Side-chain edits in a nanobody against a YolD-like protein

The target is a YolD-like family protein from Neobacillus.

Target sequence: MSKPIIDENEAEEFDLRIIYSMEYGHAVTLKIWDEGFTSDITGRVHYVDPITNELRIEVESSKFEKVAFDNVVGVKVVN

Starting nanobody, numbered sequentially rather than by an antibody scheme: EVQLVESGGGLVQPGRSLTLSCAASGFDDNILQLTWYRQAPGKQRELVAFIASYSTNYADSVKGRFTISRDNAKNSIYLQMNSLRPEDTALYYCAALVYDPNSPRRNKNYWGQGTQVTVSS

All structures and effects on binding described here are computed, not measured.

1. The first design changes the binder's tyrosine 54 to alanine in CDR2 and arginine 106 to asparagine in CDR3. Our template, meaning the best design so far, is the starting nanobody. It has no reliable placement on the target, so we cannot say what either residue touches. The pair is disfavored by the calculation and is dropped. An aromatic ring and a positive charge disappear together, and either could be responsible.

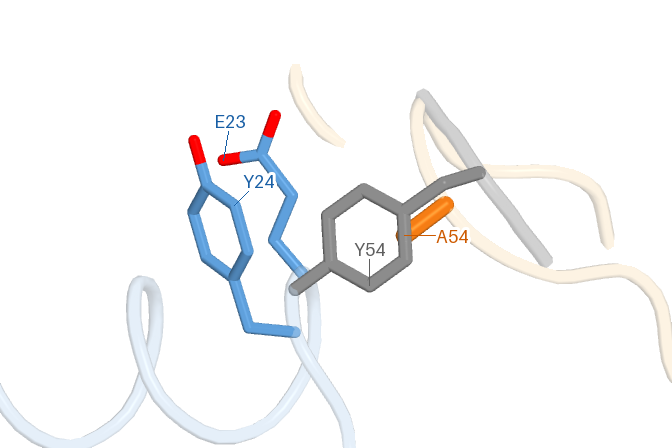
Tyrosine 54 to alanine, with the old binder overlaid on the new pose, the old side chain gray, the new one orange, and target Glu23 and Tyr24 blue. Dashes in these pictures mark polar contacts in a single prediction; some don't hold up in repeat predictions, and the text doesn't count them.

2. Next come two CDR2 edits, tyrosine 54 to tryptophan and serine 55 to glycine. The result is a predicted loss, and the template stays. A bulkier ring or a looser backbone might be the cause, but there are no dependable contacts to check.

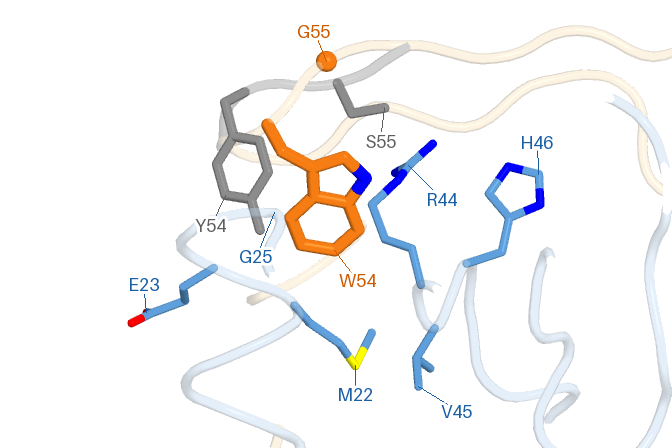
Tyrosine 54 to tryptophan and serine 55 to glycine near target Glu23, Arg44 and His46, with the old binder overlaid on the new pose.

3. In CDR3, leucine 97 to glycine removes a hydrophobic side chain. The calculation is essentially indifferent, so Leu97 remains. With neither version placed reliably, this says little about its role in a settled interface.

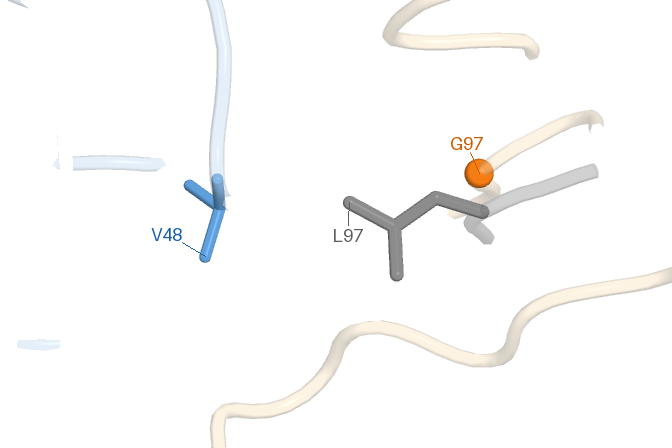
Leucine 97 to glycine beside target Val48.

4. Leucine 32 to histidine puts a polar ring in place of a nonpolar side chain in CDR1. This is expected to hurt and is not kept. The position may prefer hydrophobic character, though no firm pose supports that inference.

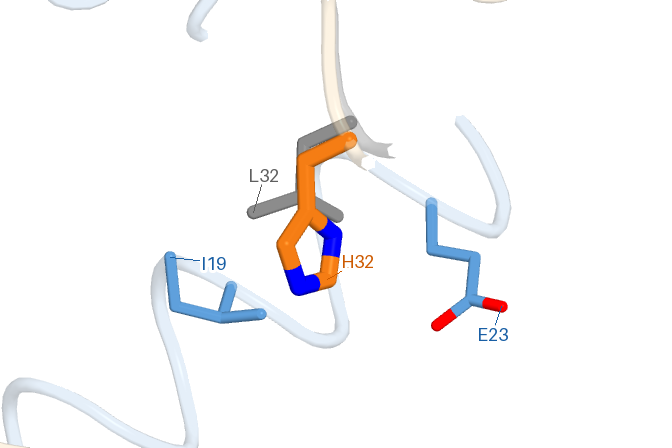
Leucine 32 to histidine near target Ile19 and Glu23.

5. This design combines leucine 97 to glutamate with tyrosine 99 to valine, adding a charge to CDR3 and removing a ring. It is computed to be unfavorable, and we set it aside. This comparison cannot divide the cost between the edits.

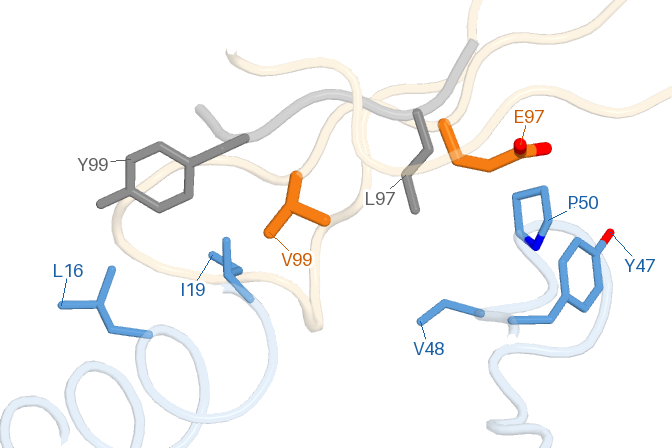
Leucine 97 to glutamate and tyrosine 99 to valine, with target Leu16, Ile19, Tyr47, Val48 and Pro50.

6. Now we see tyrosine 99 to valine alone. It too gives a predicted loss, so Tyr99 stays, and the previous result need not be blamed on the glutamate. Valine may lack the reach of the aromatic ring, although the pose is too uncertain to tell.

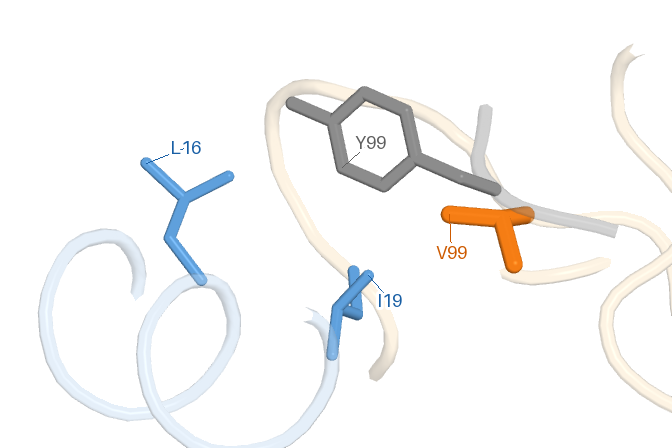
Tyrosine 99 to valine beside target Leu16 and Ile19.

7. Back in CDR2, the single edit is tyrosine 54 to glycine. The calculation disfavors it, leaving the template unchanged. Since this isolates the position, it suggests that tyrosine contributes something, perhaps packing surface or restraint on the loop.

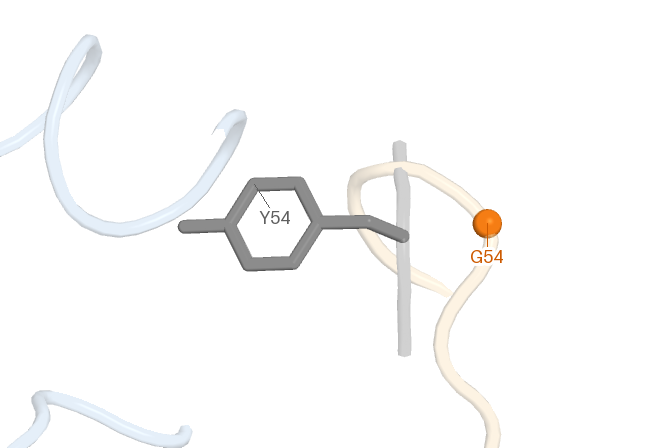
Tyrosine 54 to glycine, with the old binder overlaid on the new pose and no target residue near enough to draw.

8. Asparagine 107 to methionine replaces a short polar CDR3 side chain, whose contacts are unknown, with a longer nonpolar one. The predicted gain is large, and this design becomes the template. The nanobody now has a well-defined pose, with its Met107 nestled against target Ile19, Val48 and Phe69. These residues, from two helices and a strand, form a hydrophobic patch. Flexible methionine can probably mold itself to that surface, where an amide would find few hydrogen-bond partners.

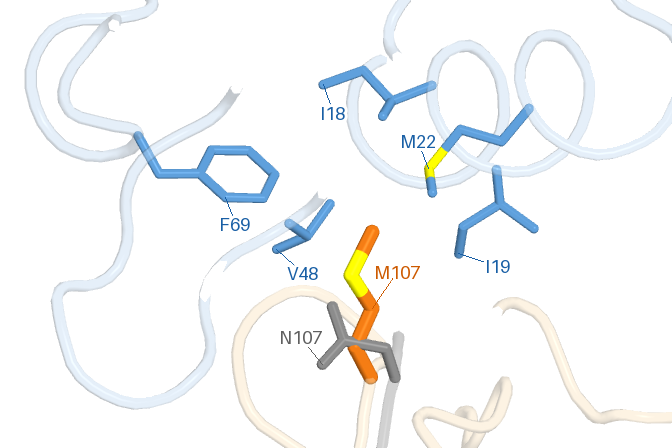
Asparagine 107 to methionine among target Ile18, Ile19, Met22, Val48 and Phe69.

9. Here the edits are glutamine 33 to leucine in CDR1 and arginine 106 to tyrosine in CDR3. In the template, Gln33 rests on target Tyr47 and hydrogen-bonds to the backbone of target Val48. The binder's Arg106 lies against target Glu12 and Asp15, forming a salt bridge with the latter. The combination is strongly disfavored and is discarded. Leucine still meets Tyr47 but cannot make the hydrogen bond. The new tyrosine hydrogen-bonds to Glu12 and also touches target Leu16 and Ile19, while binder Tyr54 loses contact with target Met22, Arg44 and Val45. The missing hydrogen bond and salt bridge are both plausible causes.

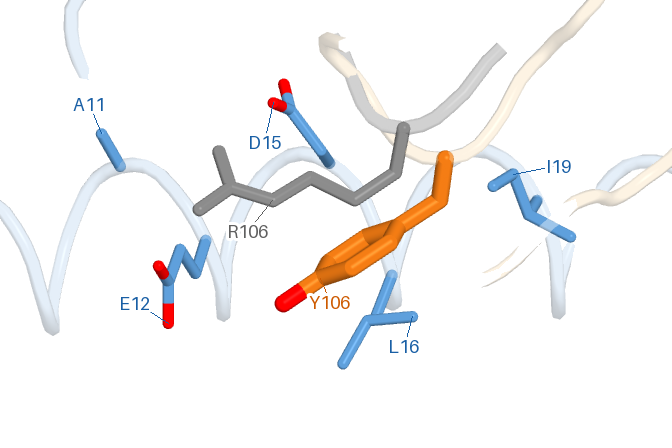
Arginine 106 to tyrosine near target Glu12, Asp15, Leu16 and Ile19.

10. Arginine 106 to glycine, on its own, removes the binder side chain that meets target Glu12 and Asp15. This is computed to be unfavorable, so the arginine stays. Glycine only grazes target Ile19, and the binder's Arg105 loses a hydrogen bond to the backbone of target Phe69. A long, positive side chain seems to suit this acidic helix face.

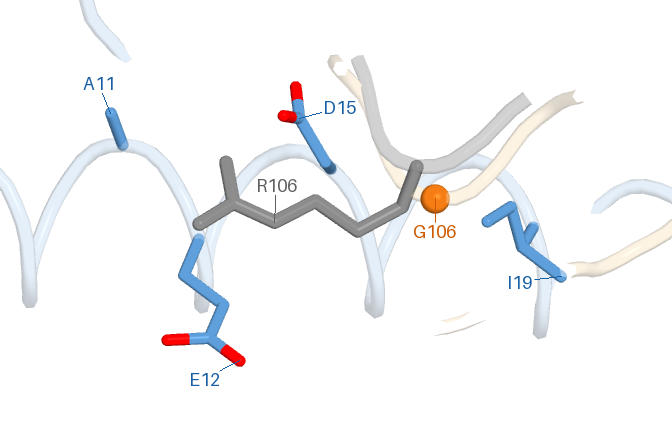
Arginine 106 to glycine near target Glu12, Asp15 and Ile19.

11. Asparagine 57 to methionine alters a CDR2 residue that just brushes target Phe64. There is no appreciable predicted change, and the template stands. Methionine does sit more fully against Phe64, so added contact alone does not guarantee a gain.

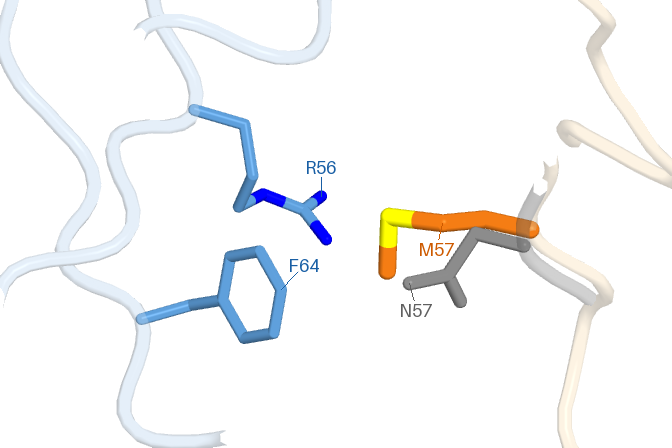
Asparagine 57 to methionine beside target Arg56 and Phe64.

12. Also in CDR2, phenylalanine 50 to methionine replaces a ring lying against His46 and Tyr47 on a target strand. The edit is favored by the calculation and enters the template. Methionine touches only Tyr47, but its surroundings adjust. Binder Gln33 now packs against target Val48, and binder Ser55 hydrogen-bonds to the backbone of His46. Binder Tyr54 trades target Met22 and Arg44 for Tyr24, while framework Tyr37 gives up a hydrogen bond to Tyr47. A slimmer side chain may let the nanobody settle more comfortably along the strand.

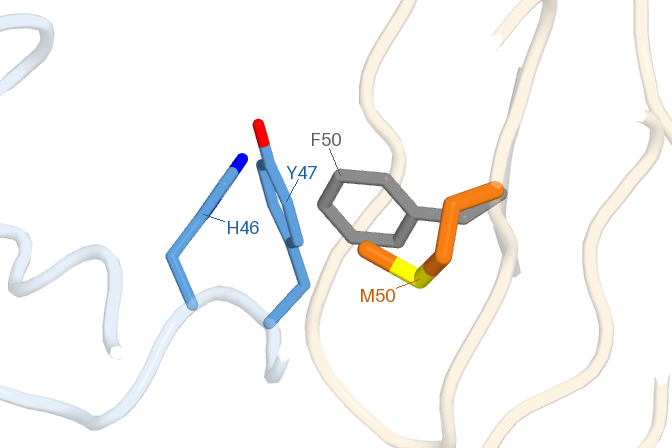
Phenylalanine 50 to methionine beside target His46 and Tyr47.

13. Two CDR3 edits follow, leucine 97 to tryptophan and arginine 106 to alanine. The leucine contacts target Val48, and the arginine pairs with target Asp15. Together the edits are expected to hurt badly, and neither is kept. Tryptophan reaches target Pro50 as well as Val48, while alanine only skims target Leu16 and Ile19. Despite some new hydrogen bonds elsewhere, binder Gln33 and Met107 both stop packing against Val48. The large ring may crowd them away, compounding the lost salt bridge, though its effect is not isolated.

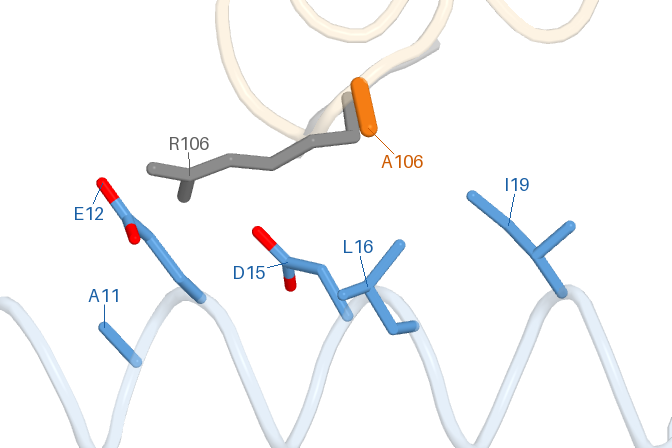
Arginine 106 to alanine near target Glu12, Asp15, Leu16 and Ile19.

14. Alanine 52 to glycine trims a CDR2 residue that has no consistent contact with the target. The outcome is computed to be about neutral, and Ala52 remains. Glycine makes no lasting contact either. Binder Ser53 gains a hydrogen bond to the backbone of target Glu23, while binder Ser55 and Thr56 lose theirs to target His46, so the changes may cancel.

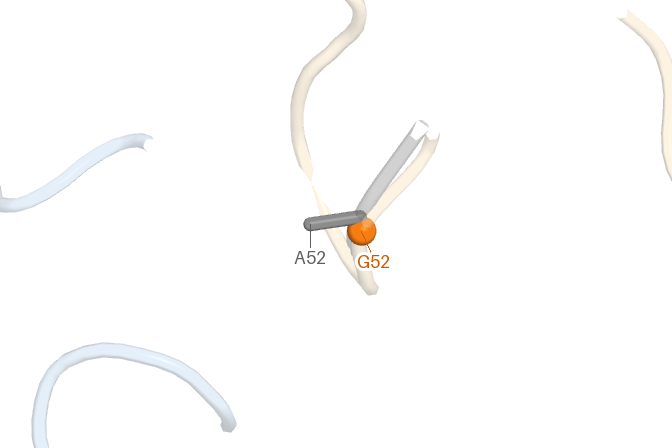
Alanine 52 to glycine, with no target residue near enough to draw.

15. This design changes arginine 106 to asparagine and methionine 107 to serine. These CDR3 neighbors respectively engage the target's Glu12 and Asp15 and its patch of Ile19, Val48 and Phe69. A large predicted loss follows, and the template is retained. Asparagine finds no stable partner, and serine scarcely reaches Ile19. Short polar side chains probably replace neither the charge pairing nor the hydrophobic packing, in line with the single edits at both positions.

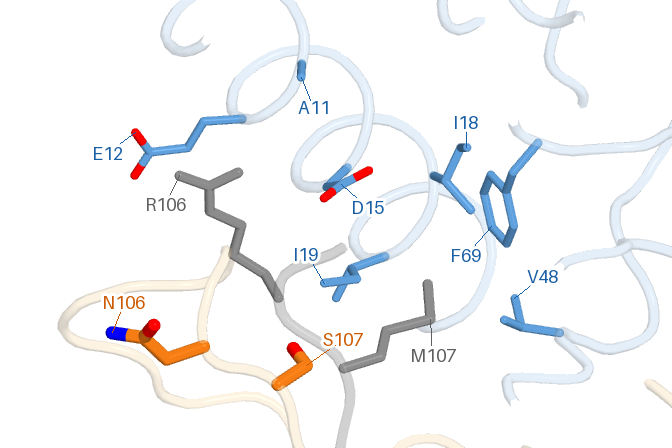
Arginine 106 to asparagine and methionine 107 to serine, with target Glu12, Asp15, Ile19, Val48 and Phe69.

16. Asparagine 57 to tyrosine revisits a CDR2 residue that, in the current template, lies against target His46 and Tyr47. The calculation sees little difference, so we keep Asn57. The new ring contacts only Tyr47. As with methionine, extra bulk here appears to offer no advantage.

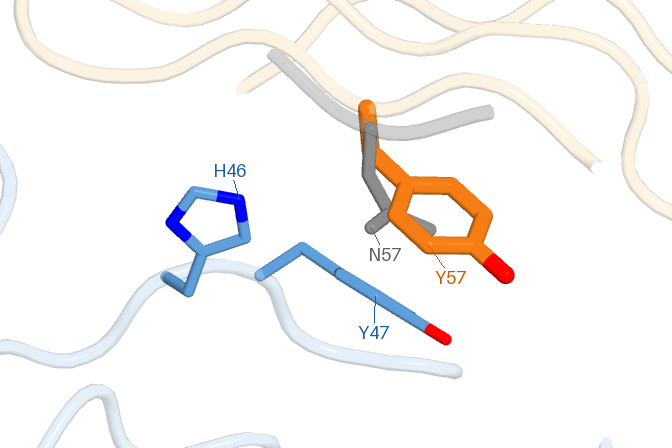
Asparagine 57 to tyrosine beside target His46 and Tyr47.

17. Methionine 50 to threonine comes with threonine 56 to tyrosine, both in CDR2. In the template, Met50 touches target Tyr47, and the backbone of Thr56 hydrogen-bonds to target His46. The pair is expected to help, and both edits are carried forward. The new threonine keeps the Tyr47 contact, whereas the new tyrosine only brushes His46. Binder Tyr37 and Asn57 gain hydrogen bonds to target Asp49 and His46, respectively, and binder Tyr54 adds contact with target Glu23. The benefit may therefore come indirectly from a better fit of the neighbors, and neither edit can be credited alone.

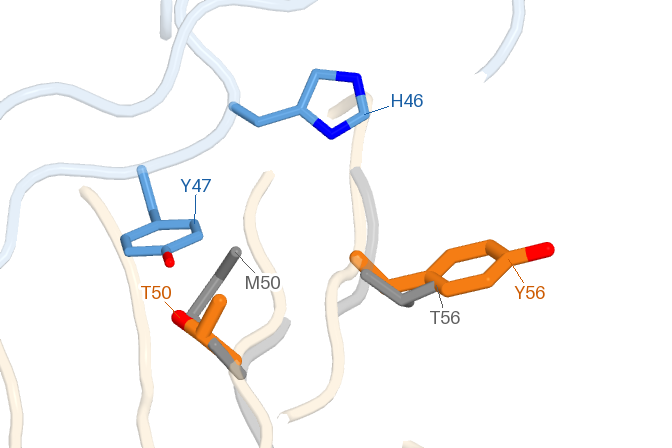
Methionine 50 to threonine and threonine 56 to tyrosine beside target His46 and Tyr47.

Design 17 is the best overall, with a large predicted gain over the starting nanobody. Its net edits are phenylalanine 50 to threonine, threonine 56 to tyrosine and asparagine 107 to methionine, and its interface is modelled with confidence.

Final sequence: EVQLVESGGGLVQPGRSLTLSCAASGFDDNILQLTWYRQAPGKQRELVATIASYSYNYADSVKGRFTISRDNAKNSIYLQMNSLRPEDTALYYCAALVYDPNSPRRMKNYWGQGTQVTVSS

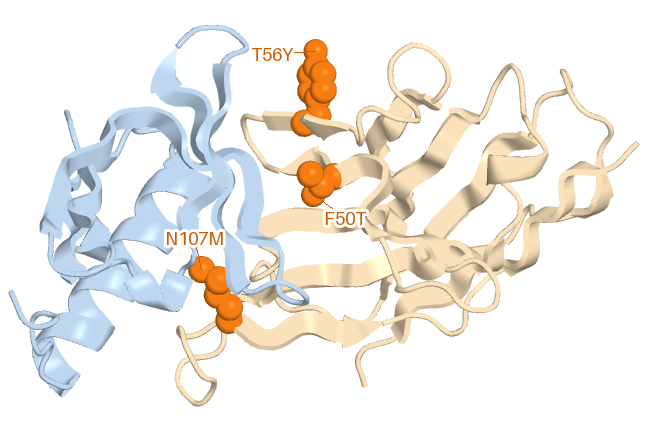
The whole final complex, with the target pale blue, the binder pale orange and the side chains that differ from the start as orange spheres.

So what does this target want from a binder? The predictions most clearly favor a flexible hydrophobic side chain at binder position 107, where methionine covers target Ile19, Val48 and Phe69. Beside it they favor a long, positive side chain at 106. In the final model, binder Arg106 forms salt bridges with target Glu8 and Asp15, and every design that replaces it is disfavored. Binder Arg105 similarly pairs with target Asp70, although no edit tests it.

The predictions also favor keeping the binder's nonpolar Leu32 and aromatic Tyr99, which both meet target Ile19, and its Tyr54, which lies across target Glu23, Tyr24 and Gly25. Along the target strand from His46 to Asp49, they favor something slimmer than phenylalanine at binder position 50, with the binder's Gln33, Tyr37, Ser55 and Asn57 supplying hydrogen bonds. Binder positions 52 and 57 tolerate the edits tried, without a predicted gain.

The calculations argue against short polar residues at binder position 107, removing the charge at 106, shrinking the tyrosines at 54 and 99, and histidine at 32. Leucine at 33 and tryptophan at 97 also deserve caution, though each appears only alongside the loss of Arg106.